Antibody substitutions against a ferredoxin

The covered surface of this Enterococcaceae ferredoxin centers on a cysteine-rich loop studded with hydrophobic side chains. The antibody's heavy chain meets that loop and an acidic turn nearby, while its light chain reaches across to two helices, one carrying a lysine and an arginine. All structures and outcomes here come from computation, and none from measurement.

Target sequence: MKCEIIPDRCIACGLCQTIAPEIFDYTDDGLVLFVGEPEATHEFIPESQQDAVIQSAKRCPSHAILYQNS

Starting antibody Fv: VH: EVKLVESGGGLVAPGGSLKLSCAASGFTFDFNLMSWVRQTPEKRLEWVAYILIGVDIKYYPDTVKGRFTISRDNAKNTLYLQMSSLKSEDTAIYYCIRRGIKSNYWGQGTTLTVSS VL: DVLMTQTPLSLPVSLGDQASISCRSSQTDDEIAPYLQVEWYLQKPGQSPKLLIYRSSNRYSGVPDRFSGSGSGTDFTLKISRVEAEDLGVYYCFQWVDIPQTFGGGTKLEIK

This is the structural model for those sequences.
Amino acid sequence: MKCEIIPDRCIACGLCQTIAPEIFDYTDDGLVLFVGEPEATHEFIPESQQDAVIQSAKRCPSHAILYQNS
Amino acid sequence: EVKLVESGGGLVAPGGSLKLSCAASGFTFDFNLMSWVRQTPEKRLEWVAYILIGVDIKYYPDTVKGRFTISRDNAKNTLYLQMSSLKSEDTAIYYCIRRGIKSNYWGQGTTLTVSS
Amino acid sequence: DVLMTQTPLSLPVSLGDQASISCRSSQTDDEIAPYLQVEWYLQKPGQSPKLLIYRSSNRYSGVPDRFSGSGSGTDFTLKISRVEAEDLGVYYCFQWVDIPQTFGGGTKLEIK
């Protein structure tokens, strides 16, 4: 699974970090990041985290999280 | 320090238009999410507009959608709310807000009265 | 739309009392409700609202430790352990996890 984040769409709610804390983090202003890779906009998702990323993308009110199944 | 100063409020007849401004300082305006919230005479707080970092990405509740437009001018560090087709229920104090996850900064408000 | 219902609407207290304010969400989706978070605000007469608590339980900078927020799911509580005169005003809860963003109706904390 490949995940893309779009910080320009982010409303700074923190929901994705709450759902998938091992994948998502946020800036001091609440904009979505990948944990440990604050400059990245794309990340490969380990199998153990794929359901959490799907839920984060589904629940994101502004669609700032996208994914592709491989 | 973060400072937000609203202006442009006043008395308007029903069906009229008005543009509110919010002058911002003390932070990097271009990278912050901004919002308008109003407080009715009954002291009820209502969210009315949200604008993201992407200046073309905006959200409104159904009560104002199609009548209100939020915008920002990053060169002037200014947030706007263009209001049209005003109704008596739009009478409120309008607050400019800088949104963050750990903090929110509110201006002092500007008052709109819609009355015949 | 998520309704935020605050109780009580008015809370008369004596100085030094403990105060407790409730905020309940109308969100019933089992996949969203566990992740709901609220902010708490105090509005003193003639002022704009001021942030007290963010993400349900975190005190904003400079907020005294007599204020505490708690709750999860649909039920959230703000507690004041010892009410002081400066704590008087109207308290609002607010959710922004869902759009449209919505406030509670307010709770007026006043001296009886």

Numbering runs sequentially along each chain. Each step is compared with the baseline, the best design up to that point.

1. Heavy-chain Ile53 rests against target Leu31. Is the Ile53Arg variant predicted to bind more strongly? No, it appears to bind more weakly, and the baseline stays. The complex cannot be modelled reliably, so no contacts explain the loss in this starting design.

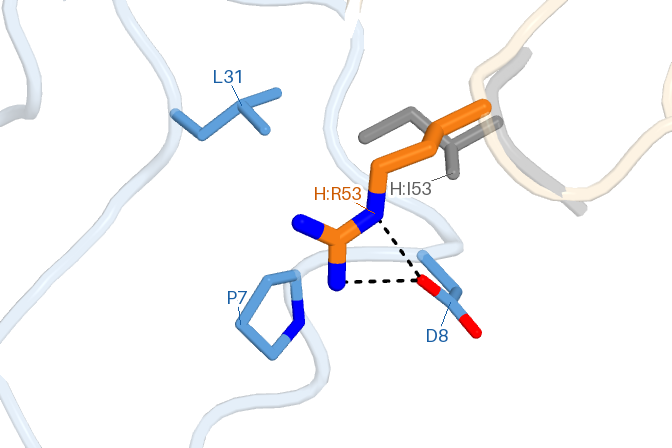
Heavy-chain Ile53Arg with target Pro7, Asp8 and Leu31; in close-ups the old side chain is gray, the new one orange and the target's residues blue. Only one of the repeated predictions is pictured each time, with dashes for its possible hydrogen bonds; the text counts only contacts that most of the models share.

2. Light-chain Ile32 lies on target Arg59, and light-chain Trp96 on target Ala12 and Cys13. Would Ile32Phe + Trp96Asn hurt binding? No, the pair is predicted to help, and it enters the baseline. Phe32 stays on Arg59 and Asn96 keeps only Cys13, while heavy-chain Gly54 and light-chain Gln37 gain hydrogen bonds to the target's backbone. A flat ring may suit the arginine, or a smaller residue may let the antibody settle closer; neither is tested alone.

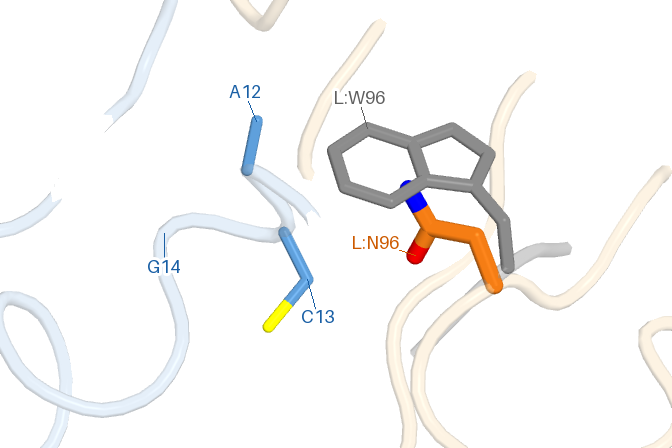
Light-chain Trp96Asn with target Ala12, Cys13 and Gly14.

3. Heavy-chain Leu33 touches target Ile11, Ala12 and Leu31, and light-chain Tyr35 covers target Leu15, Ile19 and Arg59. Does Leu33Gln + Tyr35Ser retain, exceed or fall short of the baseline's predicted binding? It falls far short and is discarded. No dependable arrangement emerges. Both substitutions put polar groups against largely hydrophobic patches, and either could be responsible.

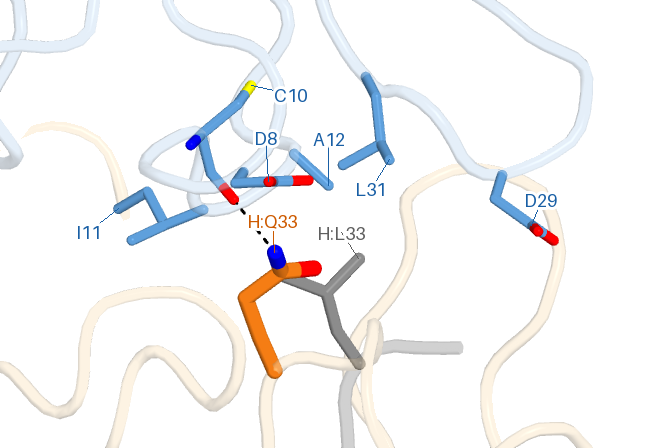
Heavy-chain Leu33Gln with target Asp8, Cys10, Ile11, Ala12, Asp29 and Leu31.

4. Heavy-chain Ile101 contacts target Tyr26 and Gly30. Light-chain Leu36 has no steady partner, Gln37 reaches target Cys13, Leu15 and Thr18, and Arg55 hydrogen-bonds to target Gln17, Thr18 and Tyr26. Does heavy-chain Ile101Leu + light-chain Leu36Tyr + Gln37His + Arg55Lys bring about stronger binding? Yes, stronger binding is predicted, and all four carry forward. Leu101 adds target Cys13 and a backbone bond to target Asp29, and Tyr36 both touches and hydrogen-bonds to target Arg59. His37 keeps only the Cys13 backbone bond, and Lys55 still touches Tyr26 without bonding to it. The added contacts plausibly outweigh those lost.

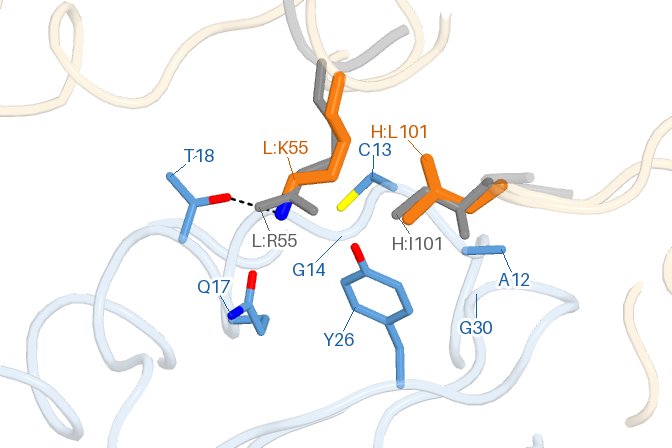
Heavy-chain Ile101Leu and light-chain Arg55Lys with target Ala12, Cys13, Gly14, Gln17, Thr18, Tyr26 and Gly30.

5. Heavy-chain Ser103 hydrogen-bonds to target Asp28 and Asp29, and light-chain Phe32 now spans target Ile19, Gln55, Lys58 and Arg59. Suppose Ser103Gly + Phe32Leu were introduced: what would happen to binding? It is predicted to weaken, so the baseline holds. Gly103 loses its hold, its two preceding neighbors lose backbone bonds, and Leu32 reaches only target Leu15 and Arg59. A looser loop, narrower coverage or both may be the cost.

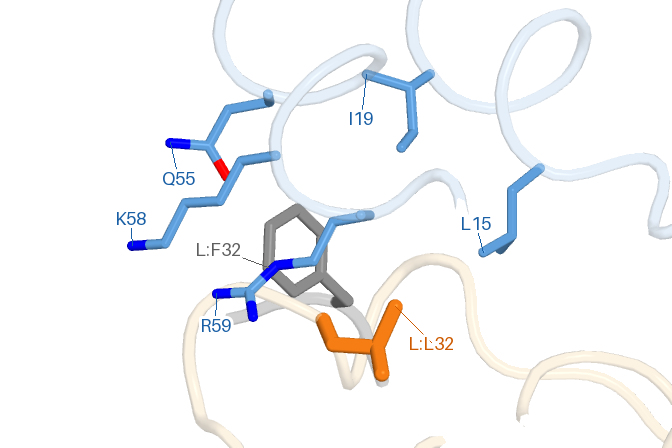
Light-chain Phe32Leu with target Leu15, Ile19, Gln55, Lys58 and Arg59.

6. Light-chain Tyr36 lies against target Arg59 and hydrogen-bonds to it. Assuming Tyr36Asp is introduced, is binding predicted to drop? Yes, steeply, and tyrosine stays. The model finds no convincing complex, despite the opposite charges. Leucine was tolerated here without any steady contact, so aspartate may do harm of its own, perhaps by adding charge to an already acidic antibody loop.

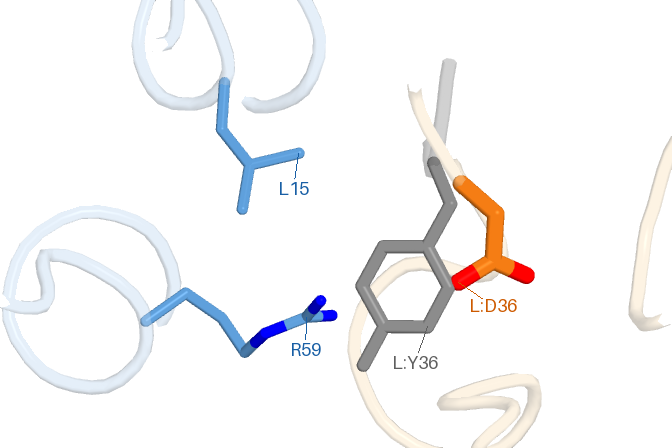
Light-chain Tyr36Asp with target Leu15 and Arg59.

7. Heavy-chain Leu33 sits on target Ala12 and Leu31. Is the Leu33Asp variant predicted to bind more strongly? No, it appears to bind far more weakly and is dropped. Its placement on the target becomes uncertain. Burying a carboxylate against nonpolar residues is probably costly, which also fits the glutamine in step 3.

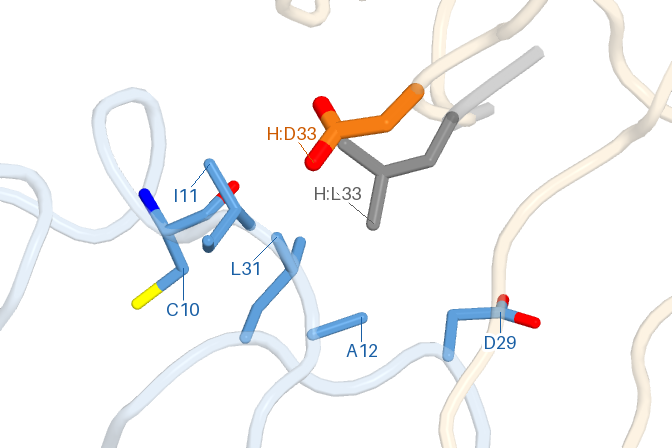
Heavy-chain Leu33Asp with target Cys10, Ile11, Ala12, Asp29 and Leu31.

8. Heavy-chain Leu52 touches target Arg9 and Ile11. Light-chain Glu31 and Asp98 form salt bridges with target Lys58 and Arg59 respectively, and Phe32 covers both of these along with Ile19 and Gln55. Would heavy-chain Leu52Pro + light-chain Glu31Gln + Phe32Ile + Asp98Leu hurt binding? Yes, it is predicted to hurt badly, and none is kept. Pro52 loses Ile11, both salt bridges vanish, and Ile32 touches only target Leu15. Light-chain Asp29 picks up Arg59, apparently too little compensation.

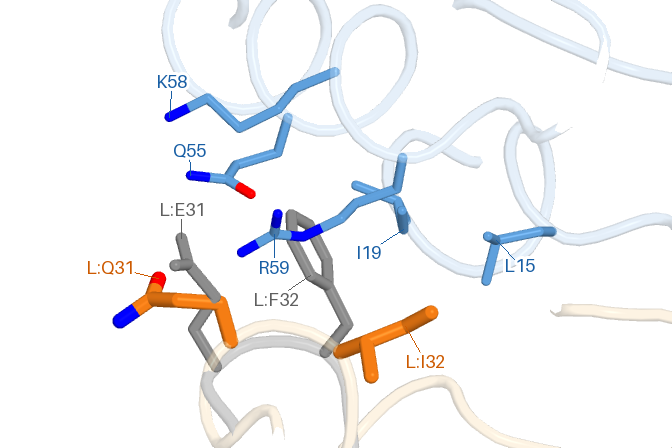
Light-chain Phe32Ile and Glu31Gln with target Leu15, Ile19, Gln55, Lys58 and Arg59.

9. Heavy-chain Gly54 makes a backbone-to-backbone hydrogen bond with target Asp8. Does Gly54Lys retain, exceed or fall short of the baseline's predicted binding? It roughly retains it, and the baseline is unchanged. Lys54 only grazes Asp8, and heavy-chain Ile53 loses its contact there. General charge attraction may offset these losses, but no salt bridge forms.

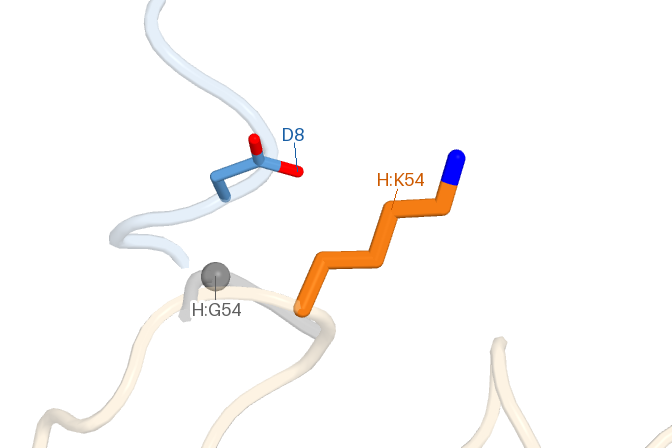
Heavy-chain Gly54Lys with target Asp8.

10. Heavy-chain Ile53 contacts target Pro7, Asp8 and Leu31, Ile57 contacts target Arg9, and Gly100 skims target Asp29; light-chain Ile99 rests on target Ile11. Does heavy-chain Ile53Leu + Ile57Pro + Gly100Leu + light-chain Ile99Phe bring about stronger binding? No, predicted binding weakens greatly, and the set is rejected. Phe99 adds target Pro61 and Leu100 leans on Asp29, but Leu53 and Pro57 largely let go. Heavy-chain Tyr50 loses its bond to the Ile11 backbone and heavy-chain Arg98 its salt bridge to Asp29, suggesting that the heavy chain is displaced.

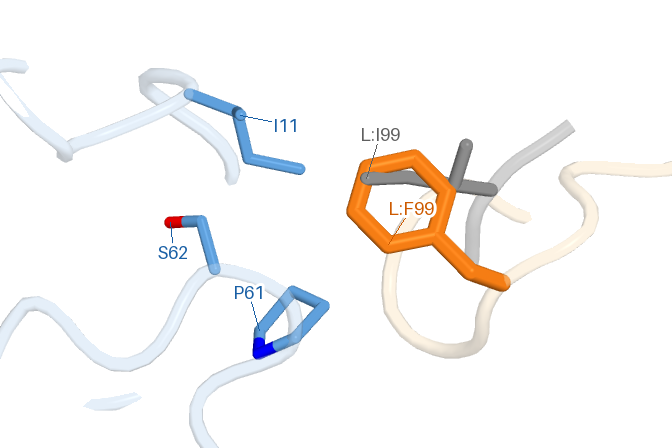
Light-chain Ile99Phe with target Ile11, Pro61 and Ser62.

11. Heavy-chain Tyr59 brushes target Ile11 and Ser62, and Gly100 brushes target Asp29. Light-chain Tyr35 lies on target Thr18 and Ile19, and framework Tyr54 grazes target Tyr26. Suppose heavy-chain Tyr59Asp + Gly100Arg + light-chain Tyr35Asn + Tyr54Leu were introduced: what would happen? Binding is expected to weaken sharply, so the baseline stands. No trustworthy structure results. Tyr35 has the most contact to lose, though the others could contribute.

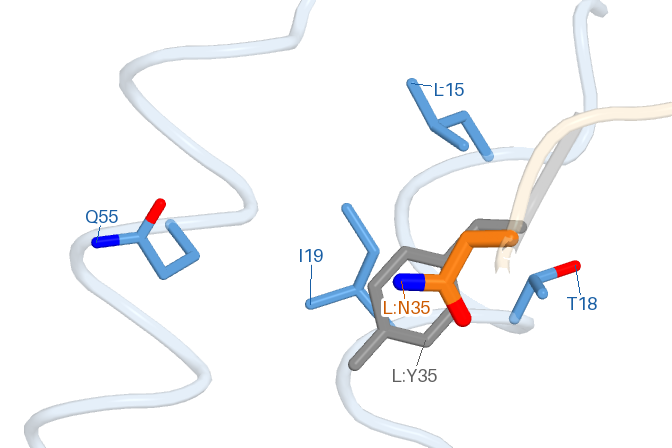
Light-chain Tyr35Asn with target Leu15, Thr18, Ile19 and Gln55.

12. Heavy-chain Arg98 pairs with target Asp29, which Arg99 just reaches. Light-chain Lys55 engages target Gln17, Thr18 and Tyr26, and Asp98 pairs with target Arg59. Assuming heavy-chain Arg98Leu + Arg99Phe + light-chain Lys55Ala + Asp98Tyr is introduced, is binding predicted to drop? Yes, by a wide margin, and nothing carries forward. The antibody has no clear modelled position. Removing the partners of both charged patches together is a likely cause.

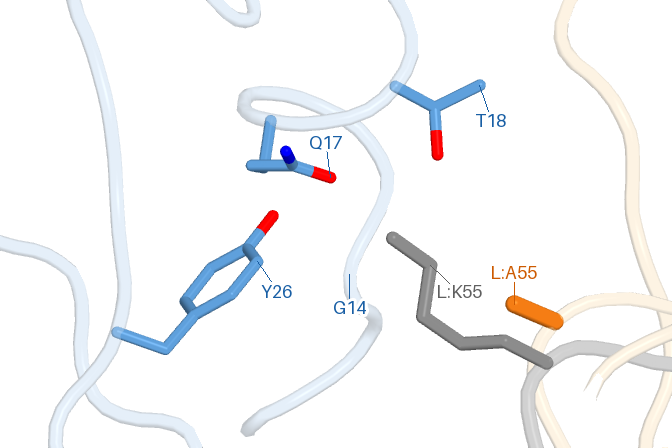
Light-chain Lys55Ala with target Gly14, Gln17, Thr18 and Tyr26.

13. In the present baseline, heavy-chain Ile53 touches target Pro7, Asp8 and Leu31. Is the Ile53Arg variant predicted to bind more strongly here? Yes, it appears to, and it becomes the baseline. Arg53 lies along Asp8 and forms a salt bridge with it. This same substitution lost ground in step 1, when position 53 reached only Leu31; the intervening changes may have brought the loop close enough to use the charge.

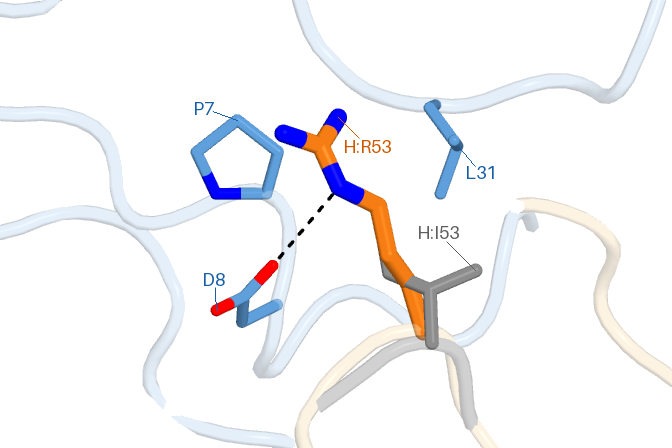
Heavy-chain Ile53Arg with target Pro7, Asp8 and Leu31.

14. Light-chain Tyr35 covers target Thr18 and Ile19. Would Tyr35Glu hurt binding? Yes, it is predicted to hurt, and tyrosine remains. Glu35 keeps Thr18 but not Ile19, and light-chain Glu31 loses its salt bridge to target Lys58, although light-chain His37 gains contacts. This uncharged patch seems to prefer a broad ring, consistent with the serine and asparagine variants.

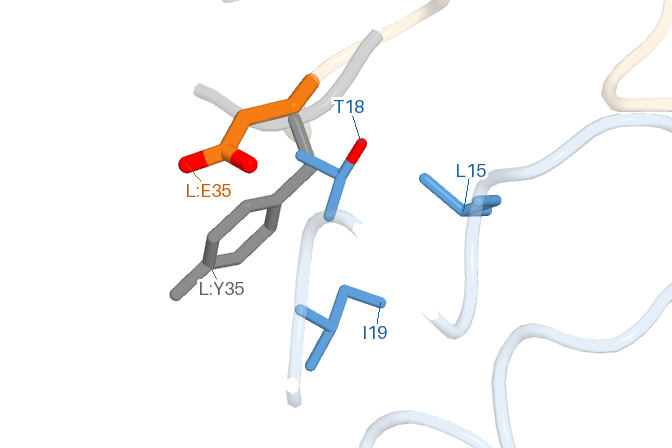
Light-chain Tyr35Glu with target Leu15, Thr18 and Ile19.

15. Heavy-chain Phe31 grazes target Leu31, while light-chain Lys55 hydrogen-bonds to target Gln17 and Thr18 and rests on Tyr26. Does Phe31Ser + Lys55Arg retain, exceed or fall short of the baseline's predicted binding? It falls short and is set aside. Ser31 remains marginal, and Arg55 trades close packing on Tyr26 for a hydrogen bond. These small contact changes do not clearly explain the result.

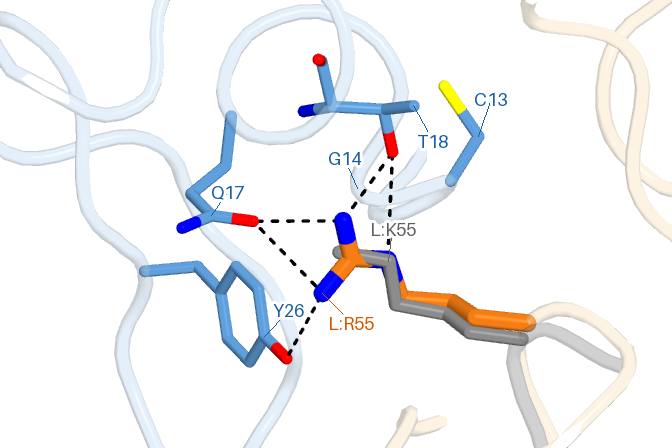
Light-chain Lys55Arg with target Cys13, Gly14, Gln17, Thr18 and Tyr26.

16. Heavy-chain Leu52 spans target Arg9, Cys10 and Ile11, and Ser103 holds target Asp28. Light-chain Gln27 skims target Arg59, and Asn96 touches target Cys13. Does heavy-chain Leu52Val + Ser103Asp + light-chain Gln27Asn + Asn96Tyr bring about stronger binding? No, modelled binding weakens, and the baseline continues. Tyr96 keeps Cys13, but Val52 misses Cys10, and Asp103 and Asn27 have no steady partner. Heavy-chain Asn32 and Lys102 also release the acidic turn, which may repel the new aspartate.

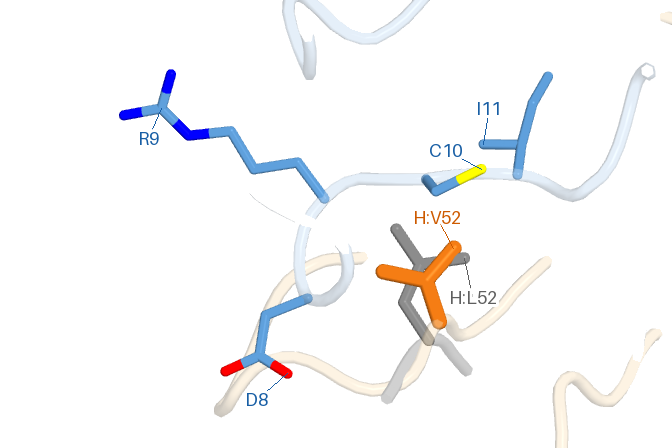
Heavy-chain Leu52Val with target Asp8, Arg9, Cys10 and Ile11.

17. Heavy-chain Gly54 bonds to the backbone of target Asp8, Gly100 skims target Asp28 and Asp29, and Ser103 holds Asp28. Light-chain Phe32 covers target Ile19, Gln55, Lys58 and Arg59. Suppose heavy-chain Gly54Asp + Gly100Leu + Ser103Asp + light-chain Phe32Ile were introduced: what would happen? Predicted binding falls heavily, and all are discarded. Both aspartates lose their backbone bonds, and Ile32 reaches only target Leu15 and Arg59. Leu100 presses on Asp29 and, as in step 10, heavy-chain Arg98 loses its salt bridge. Charge repulsion and crowding may both contribute.

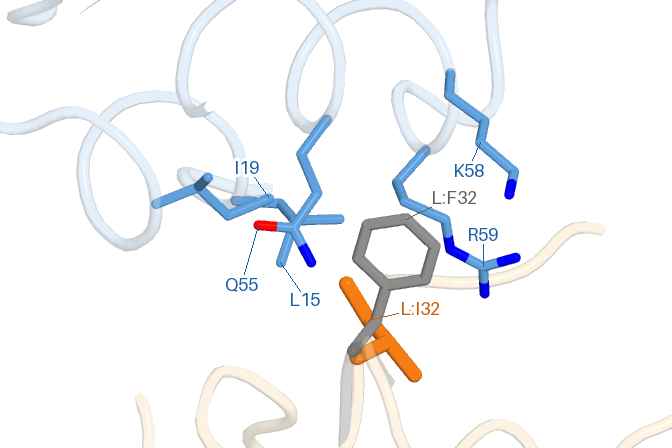
Light-chain Phe32Ile with target Leu15, Ile19, Gln55, Lys58 and Arg59.

18. Light-chain Glu31 forms a salt bridge with target Lys58. Assuming Glu31Asp is introduced, is binding predicted to drop? No, it is predicted to stay about level, and the baseline is kept. The shorter Asp31 makes no steady contact, suggesting that this bridge adds little or that a nearby negative charge is enough.

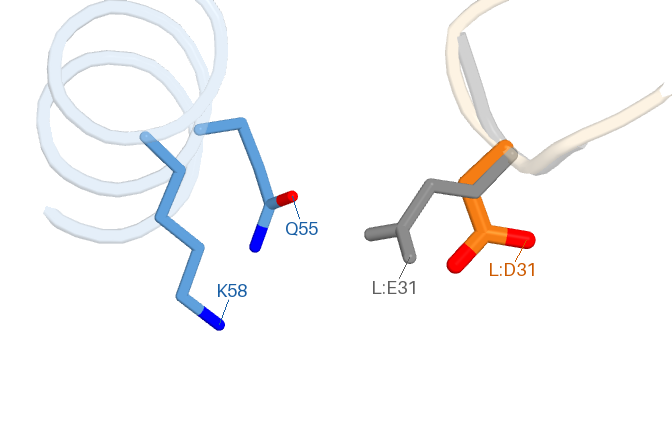
Light-chain Glu31Asp with target Gln55 and Lys58.

The best design overall comes from step 13. It carries heavy-chain Ile53Arg + Ile101Leu and light-chain Ile32Phe + Leu36Tyr + Gln37His + Arg55Lys + Trp96Asn. It is predicted to bind far better than the start, with a confidently modelled interface.

Final sequence: VH: EVKLVESGGGLVAPGGSLKLSCAASGFTFDFNLMSWVRQTPEKRLEWVAYILRGVDIKYYPDTVKGRFTISRDNAKNTLYLQMSSLKSEDTAIYYCIRRGLKSNYWGQGTTLTVSS VL: DVLMTQTPLSLPVSLGDQASISCRSSQTDDEFAPYYHVEWYLQKPGQSPKLLIYKSSNRYSGVPDRFSGSGSGTDFTLKISRVEAEDLGVYYCFQNVDIPQTFGGGTKLEIK

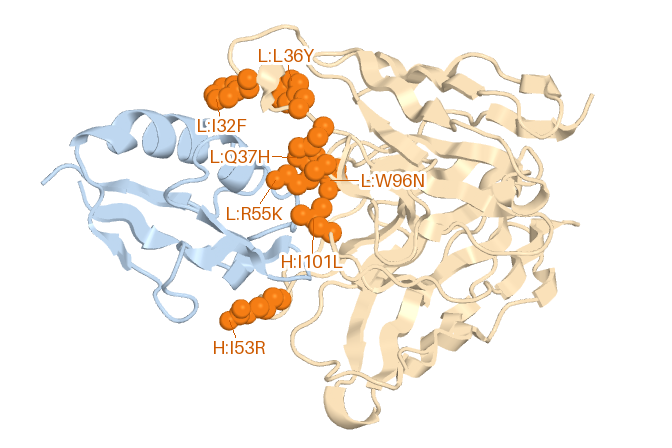
The whole final complex, with the target pale blue, the antibody pale orange and the side chains that differ from the start as orange spheres.

What does this target want from a binder? At the center, the predictions favor hydrophobic side chains: heavy-chain Leu33, Tyr50 and Leu52 around target Ile11, and heavy-chain Leu101 against target Cys13 and Tyr26. On the acidic side they favor arginines, with heavy-chain Arg98 facing target Asp29 and, once the loop is within reach, heavy-chain Arg53 facing target Asp8. Heavy-chain Lys102 and Ser103 hold target Asp28 through backbone bonds.

Over the helices, the predictions favor aromatic rings at light-chain positions 32, 35 and 36, covering target Thr18, Ile19, Lys58 and Arg59. Light-chain Asp98 pairs with Arg59, and light-chain Lys55 donates hydrogen bonds to target Gln17 and Thr18. Light-chain position 31 accepts either acid.

The clearest things to avoid, each tested alone, are acids at heavy-chain 33 and light-chain 35 and 36. Combined substitutions also argue, less firmly, against aspartate at heavy-chain 103, bulk at heavy-chain 100, proline at heavy-chain 52 or 57, and giving up the ring at light-chain 32.